Side-chain substitutions in a minibinder against a ketosteroid isomerase-related protein

The target, a ketosteroid isomerase-related protein from Actinomycetes: MLDHVNARPGDIDGATTTDEVRSALERYHDAVNRHDLDAVVAAFTDDGLIDCTPPPDGERYEGAAGVRALFRQLFDSDERTFETEELIVAGDRAVVRWRHHWVDAAGRPGHVRGVDVLRVRHGRIAEKLSYVKG

The starting 75-residue binder: MKKSYRIIGAYLDGDILYISARPVKDDDPPSNILDVDLDDKGTAVVKLSEDGSAKVGDKVFSADEIRRLIYSFYI

Predicted starting complex, target first:
């Protein structure tokens, strides 16, 4: 330890901080909106889980290969932008209220709203559980 | 005359199903493929049947298939 550097809250014992969670989500959301597939994959832990919205029980994508496959498909779909409506952080968990906007091939705009429940580990998303307002 | 398209978007407005699609590419996964003619913008607009199904060209989507297709774009 140099005399100018102090541990931030949570760094000493390895506990996840609110700033760490917020930063992880900001990197992820920015990567999604930039359509940067490598950055999206890197935003998840190596064993990260995405559980998507199809009823009744969602659809699970696991690990770097699963995340890459899912977002490759998403980035090849109608143009979309992701918007955060609210972020709530509690320990290593977060809840994001979001809105997706799209424009279909005929130029018709649309949107859908939903909620993600997330867990962040070591600055990366370990779990992303998604629910759509329906 | 019939071509293969990959579905790149789908949603409902009331009982009208809107589909966007593009011609398939060699490295596309096998899912979400239609073998039909689409309009000049690569779209289909289809009214749902009373049981919630829809016919796009000669392919019939069940209500459950439509719901799963639509939600597959909500990540």
């Amino acid at each position: 330890m140099l005399d100018h550097v102090n541990a931030r809250p949570g760094d000493i014992d390895g506990a996840t901080t609110t700033d760490e969670v917020r930063s992880a989500l900001e990197r992820y959301h920015d990567a999604v909106n930039r359509h940067d597939l490598d950055a999206v994959v890197a935003a998840f832990t190596d064993d990260g889980l995405i559980d998507c919205t199809p009823p009744p029980d969602g659809e699970r994508y696991e690990g770097a290969a699963g995340v890459r496959a899912l977002f490759r498909q998403l980035f090849d779909s109608d143009e979309r932008t992701f918007e955060t409506e609210e972020l709530i952080v509690a320990g290593d968990r977060a809840v994001v209220r979001w809105r997706h906007h799209w424009v279909d091939a005929a130029g018709r705009p649309g949107h859908v709203r939903g909620v993600d429940v997330l867990r962040v580990r070591h600055g990366r998303i370990a779990e992303k559980l998604s629910y759509v307002k329906g | 005359m019939k071509k293969s398209y990959r579905i790149i978007g789908a949603y409902l407005d009331g009982d009208i199903l809107y589909i966007s699609a593009r011609p398939v590419k060699d490295d596309d996964p096998p899912s979400n493929i239609l073998d039909v003619d689409l309009d000049d913008k690569g779209t289909a607009v289809v009214k749902l049947s009373e049981d919630g199904s829809a016919k796009v060209g000669d392919k019939v989507f069940s209500a459950d298939e439509i719901r799963r297709l639509i939600y597959s774009f909500y990540i």

The binder's strands lay against target residues Asp76 to Asp78 and Trp102 to Arg108. Its helix and tail met the target's Thr53 to Pro55 loop and a hydrophobic surface including Leu70, Phe71, Leu74, Val112 and Val132. All structures and binding effects here are computed estimates that only experiments could confirm. Each trial made substitutions in the binder and was compared with the incumbent, the best design so far.

Trial 1 made Tyr11Phe/Arg67Gln. Tyr11 had packed against target Trp102 and Asp104, hydrogen-bonding to the latter, while Arg67 rested on target Pro55. The variant was predicted to bind far worse and could not be placed reliably. Losing the tyrosine hydroxyl may have mattered, as may shortening residue 67.

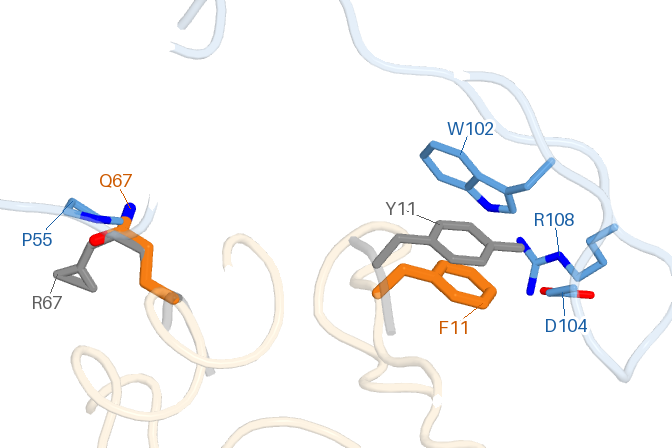
Tyr11Phe/Arg67Gln near Pro55, Trp102, Asp104 and Arg108, with old side chains gray, new ones orange and target residues blue. In every panel, a dashed line is a polar contact in that particular model; the discussion ignores those that don't recur across predictions.

Trial 2 tried Arg22Tyr/Ile75Trp. Arg22 had formed a salt bridge with target Asp76, and Ile75 nestled against target Leu70, Phe71 and Leu74. The pair was computed to be strongly unfavorable, leaving the pose uncertain. Tyrosine lacks arginine's charge, and tryptophan may have been too bulky.

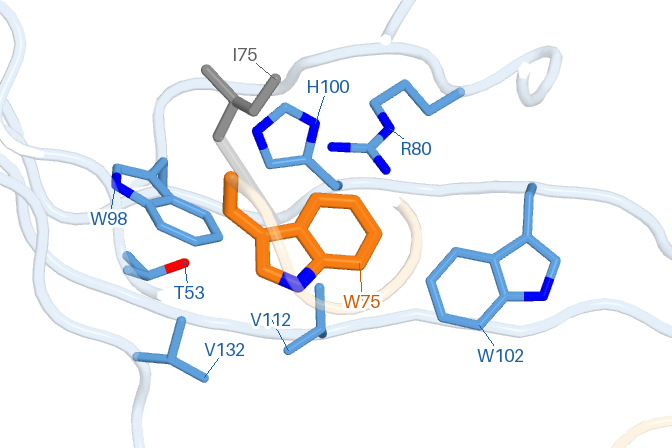
Ile75Trp with target residues including His100, Trp102 and Val112.

Trial 3 introduced Ile8Ala/Arg68Tyr. Ile8 had touched target Ser77 and paired backbones with Asp78, while Arg68 hydrogen-bonded to the target's Pro55 backbone. Predicted binding was much worse, with no dependable arrangement. Alanine offers less packing surface and favors strands less, which may have loosened that pairing.

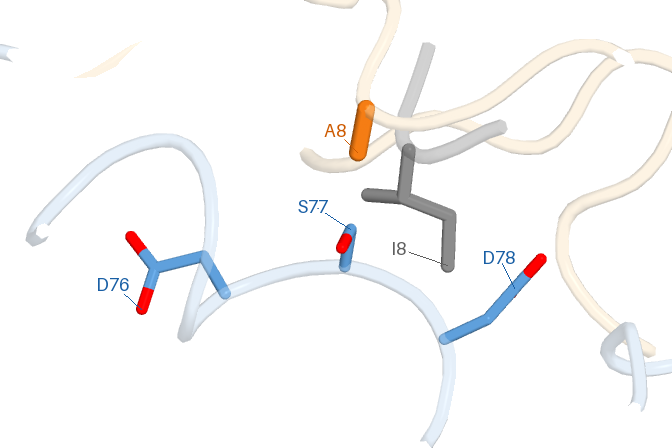
Ile8Ala beside target Asp76, Ser77 and Asp78.

In trial 4, Lys25Pro/Thr43Ile replaced a lysine that grazed target Asp76 and a threonine lying on target Ala105 and Ala106. The result was computed to be highly unfavorable, and the binding geometry was unresolved. Proline may have distorted its loop, or isoleucine fitted poorly.

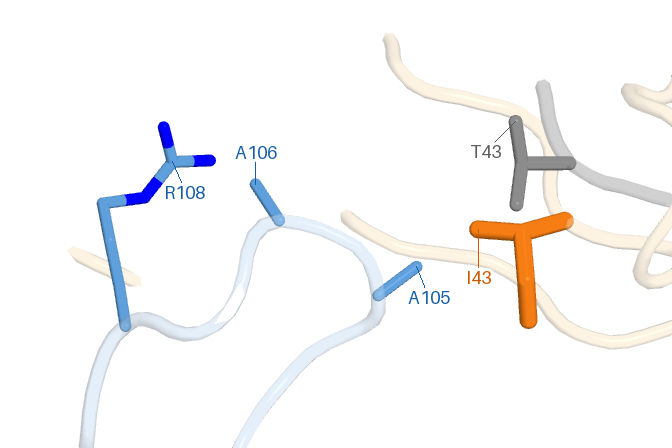
Thr43Ile near target Ala105, Ala106 and Arg108.

Trial 5, Ile8Leu/Arg22Ile, altered the residues touching target Ser77 and bridging to Asp76. It was predicted to bind far worse, without a trustworthy pose. Leucine lacks the beta-branching that suits strands, and isoleucine cannot form a salt bridge, so either could have contributed.

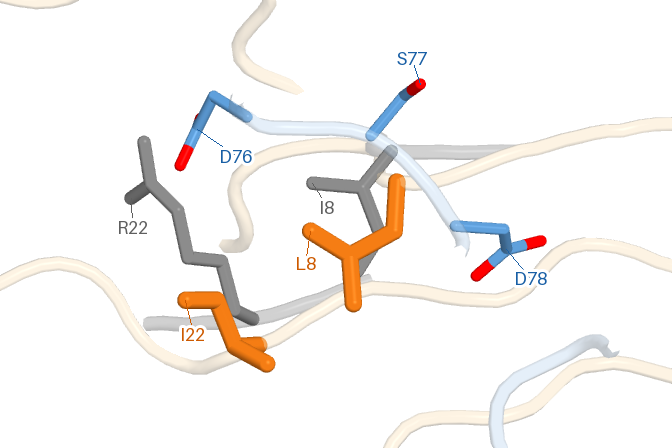
Ile8Leu/Arg22Ile overlaid on the incumbent's pose, near target Asp76 to Asp78.

Trial 6 made Ser20Leu/Thr43Val. Ser20 had hydrogen-bonded to target Asp78 and the Ala105 backbone, and Thr43 also met Ala105. Computed binding was much worse, and placement was doubtful. Both substitutions removed hydroxyls, plausibly a poor trade beside polar target groups.

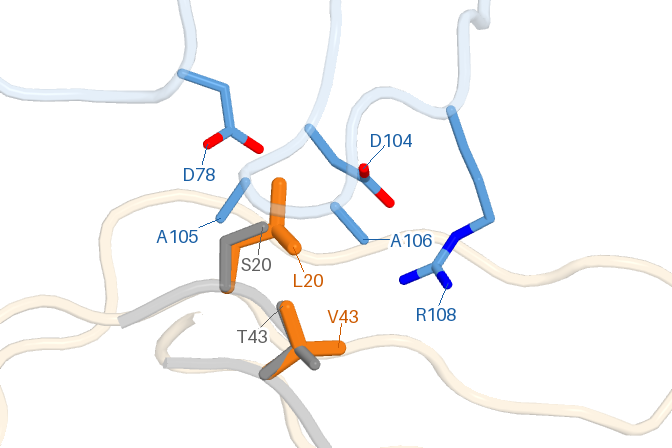
Ser20Leu/Thr43Val overlaid on the incumbent's pose, near target Asp78, Ala105 and Ala106.

Trial 7 combined Ser20Thr/Tyr74Arg, changing that hydrogen-bonding serine and a tyrosine packed against target Trp102, Val112 and Val132. This was computed to be very unfavorable, and no convincing complex emerged. Threonine kept a hydroxyl but added bulk, while arginine probably suited the nonpolar surface poorly.

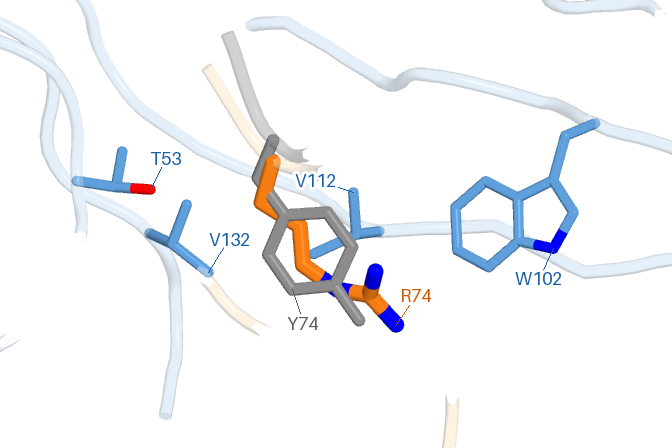
Tyr74Arg with target Thr53, Trp102, Val112 and Val132.

Trial 8 tested Thr43Glu/Tyr74Asn, at the contacts with the target's two alanines and its Trp102 surface. The variant was predicted to bind far worse, in no well-defined orientation. Asparagine could hardly cover the area of an aromatic ring, and the alanines offered glutamate no countercharge.

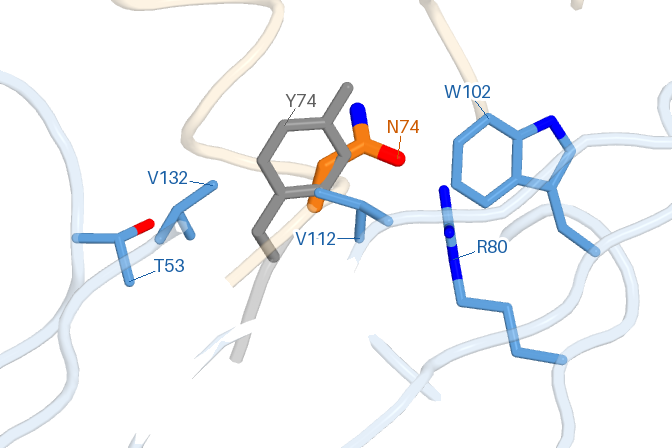
Tyr74Asn overlaid on the incumbent's pose, near target Trp102, Val112 and Val132.

In trial 9, Lys41Arg/Arg67Val changed residues resting on target Ala106 and Pro55, respectively. Binding was predicted to be much worse, and the model was unreliable. Valine is short and a poor helix former, though the larger head group at position 41 could also have been responsible.

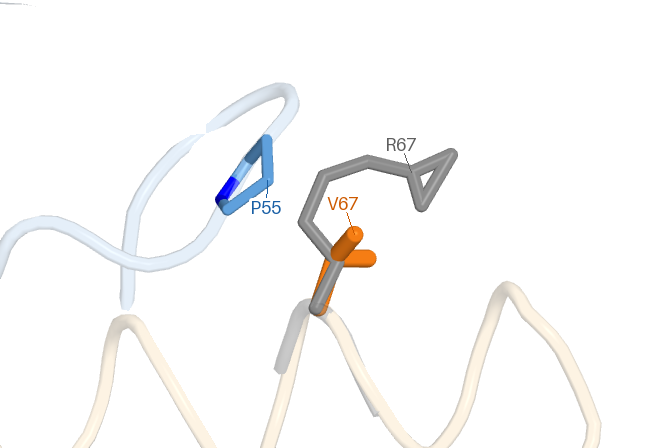
Arg67Val overlaid on the incumbent's pose, beside target Pro55.

Trial 10, Arg22Tyr/Lys41Phe, put aromatic rings in place of the partners of target Asp76 and Ala106. It was computed to be strongly unfavorable, with no settled pose. Removing two positive charges may have weakened attraction to this aspartate-rich site.

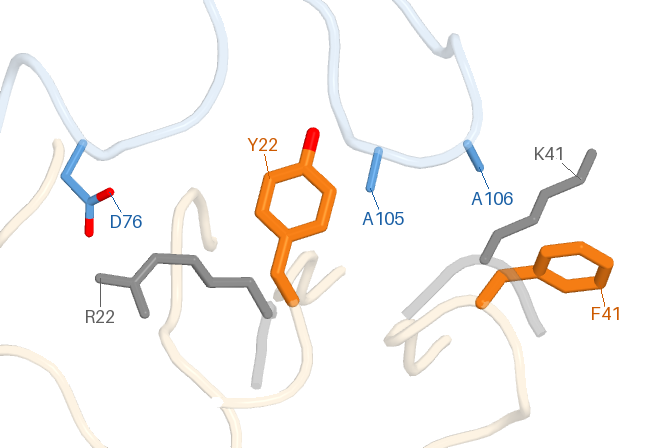
Arg22Tyr/Lys41Phe overlaid on the incumbent's pose, near target Asp76, Ala105 and Ala106.

Trial 11 paired Arg67Gln/Tyr74Arg, revisiting the contacts with target Pro55 and Trp102. Predicted binding was far worse, and the fit remained uncertain. Lost aromatic packing was a plausible cause, but neither substitution was ever tested alone.

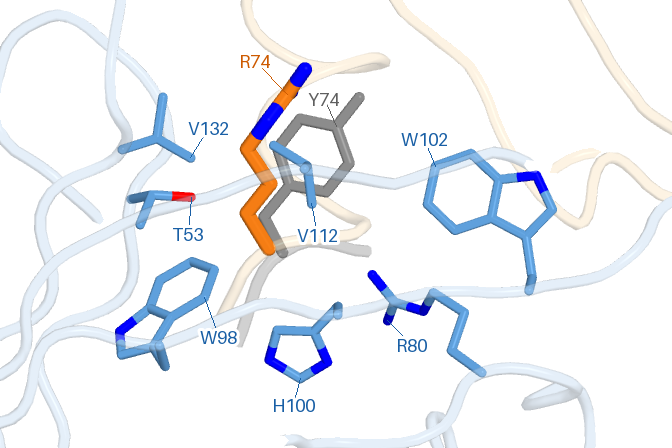
Tyr74Arg amid target residues including Arg80, Trp102 and Val132.

Trial 12 made Tyr11Leu/Lys41Pro, where the old residues had met target Trp102, Asp104 and Ala106. The combination was computed to be highly unfavorable and gave no credible placement. Like phenylalanine, leucine cannot hydrogen-bond to Asp104, and proline may have strained the binder's loop.

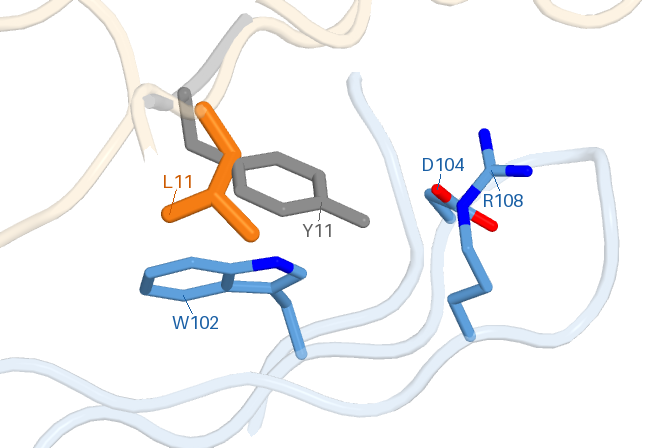
Tyr11Leu overlaid on the incumbent's pose, near target Trp102, Asp104 and Arg108.

Trial 13 tried Ile8Thr/Tyr18Arg. Ile8 had lain along target Ser77 and Asp78, and Tyr18 against target Arg108. The variant was predicted to bind better and became the incumbent. Thr8 kept the packing and backbone pairing and added a hydrogen bond to Asp78. Unlike alanine or leucine, threonine preserves beta-branching and supplies a hydroxyl, which may explain the gain. Arg18 still packed against Arg108 despite their like charges, and its own contribution was unclear.

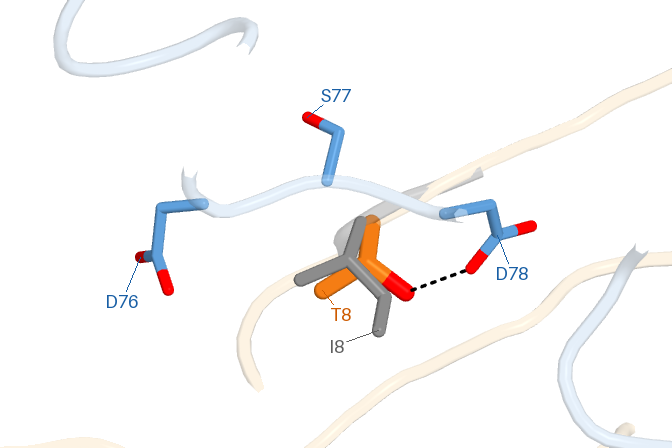
Ile8Thr beside target Asp76, Ser77 and Asp78.

Trial 14 introduced Gly42Phe/Thr43Asp. Gly42 had only brushed target Ala105, whereas Thr43 packed against Ala105 and Ala106. The pair was computed to be unfavorable and was dropped. Phe42 gained no real contact, Asp43 merely skimmed target Ala105 and Arg108, and binder Lys41 lost its contact with Ala106. The reduced packing probably accounted for the decline.

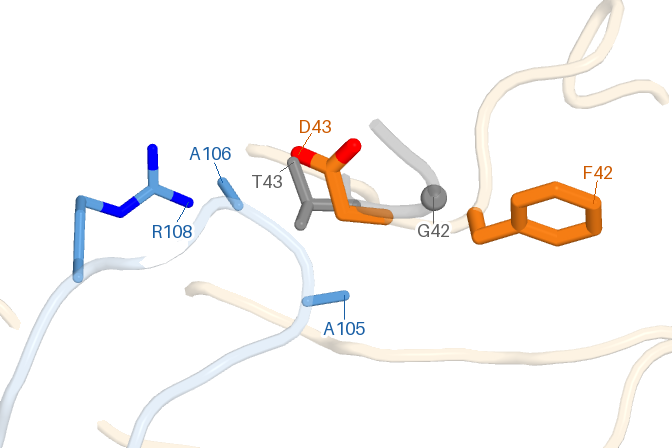
Gly42Phe/Thr43Asp near target Ala105, Ala106 and Arg108.

In trial 15, Val24Pro/Val45Asp replaced two valines that had no consistent target contact. Predicted binding was better, and both substitutions were carried forward. Asp45 formed a salt bridge with target Arg108, perhaps also offsetting the repulsion from binder Arg18. Pro24 still made no lasting contact, although it may have helped by stiffening its loop.

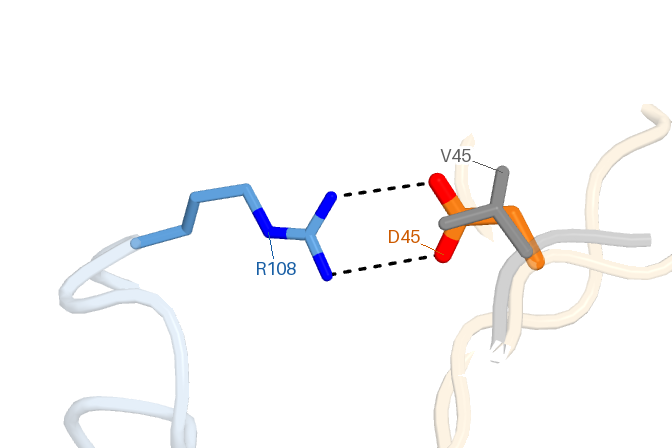
Val45Asp with target Arg108.

Trial 16 made Arg22Lys/Ser72Gln. In this incumbent, Arg22 only grazed target Asp76, as Ser72 did target Pro54. The change was computed to be favorable and was kept. Lys22 formed a salt bridge with Asp76 and a hydrogen bond to its backbone, while Gln72 remained peripheral. Elsewhere, binder Arg6 and Arg68 gained salt bridges to target Asp76 and Glu59, and binder Pro29 settled against target Gln73. Lysine, which retains the charge that tyrosine and isoleucine lacked, may have allowed a closer fit, though glutamine's share could not be separated.

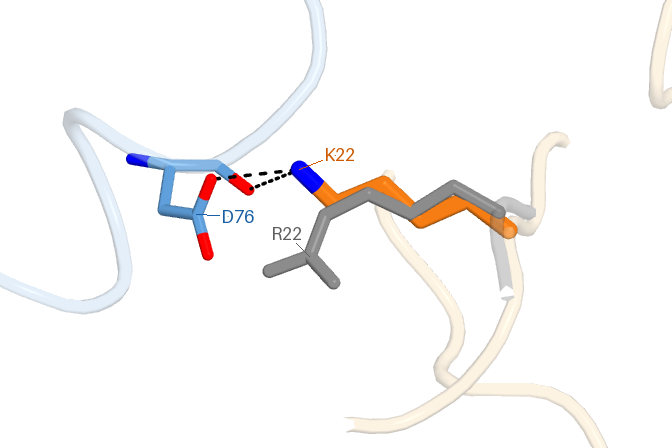
Arg22Lys with target Asp76.

Trial 17 tested Lys25Glu/Thr43Leu. Lys25 by then formed a salt bridge with target Asp76, and Thr43 still rested on the target's alanines. The variant was predicted to bind worse and was set aside. Leu43 extended its packing to target Asp104, and binder Lys41 reached Ala105, but Glu25 lost touch with the target. Binder Ser20 also lost its hydrogen bond to the Ala105 backbone, and binder Tyr74 its packing on target Thr53. The lost polar contacts apparently outweighed the added packing.

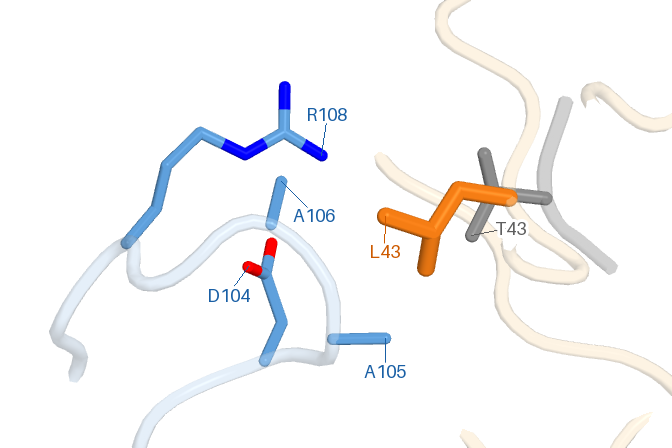
Thr43Leu near target Asp104, Ala105, Ala106 and Arg108.

The best design overall came from trial 16 and carried Ile8Thr/Tyr18Arg/Arg22Lys/Val24Pro/Val45Asp/Ser72Gln. It was predicted to bind far better than the start, with a confidently modelled interface.

Its sequence: MKKSYRITGAYLDGDILRISAKPPKDDDPPSNILDVDLDDKGTADVKLSEDGSAKVGDKVFSADEIRRLIYQFYI

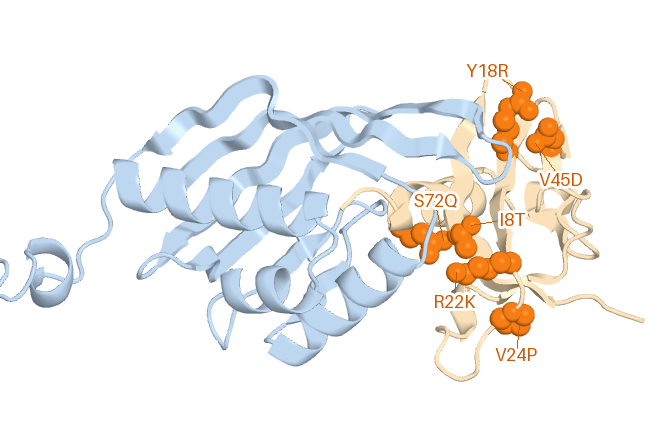
The final complex, with the target pale blue, the binder pale orange and side chains differing from the start as orange spheres.

Against this target, the predictions favor complementing its charged and polar groups while preserving hydrophobic packing. On the binder, that means positive residues at 6, 22 and 25 around target Asp76, small hydroxyl-bearing residues at 8 and 20 beside Asp78, and an acid at 45 facing Arg108. Binder Tyr11 and Tyr74 cover target Trp102, Tyr71 and Arg67 rest on Pro55, Arg68 reaches Glu59, and Ile75 meets Leu70, Phe71 and Leu74.

The predictions disfavor removing positive charge near target Asp76, replacing binder Tyr11 or Tyr74, and disturbing binder Lys41 or Thr43 against the target's alanines, where no alternative tried improved a design. Because every trial changed two residues, these preferences are inferences about individual positions.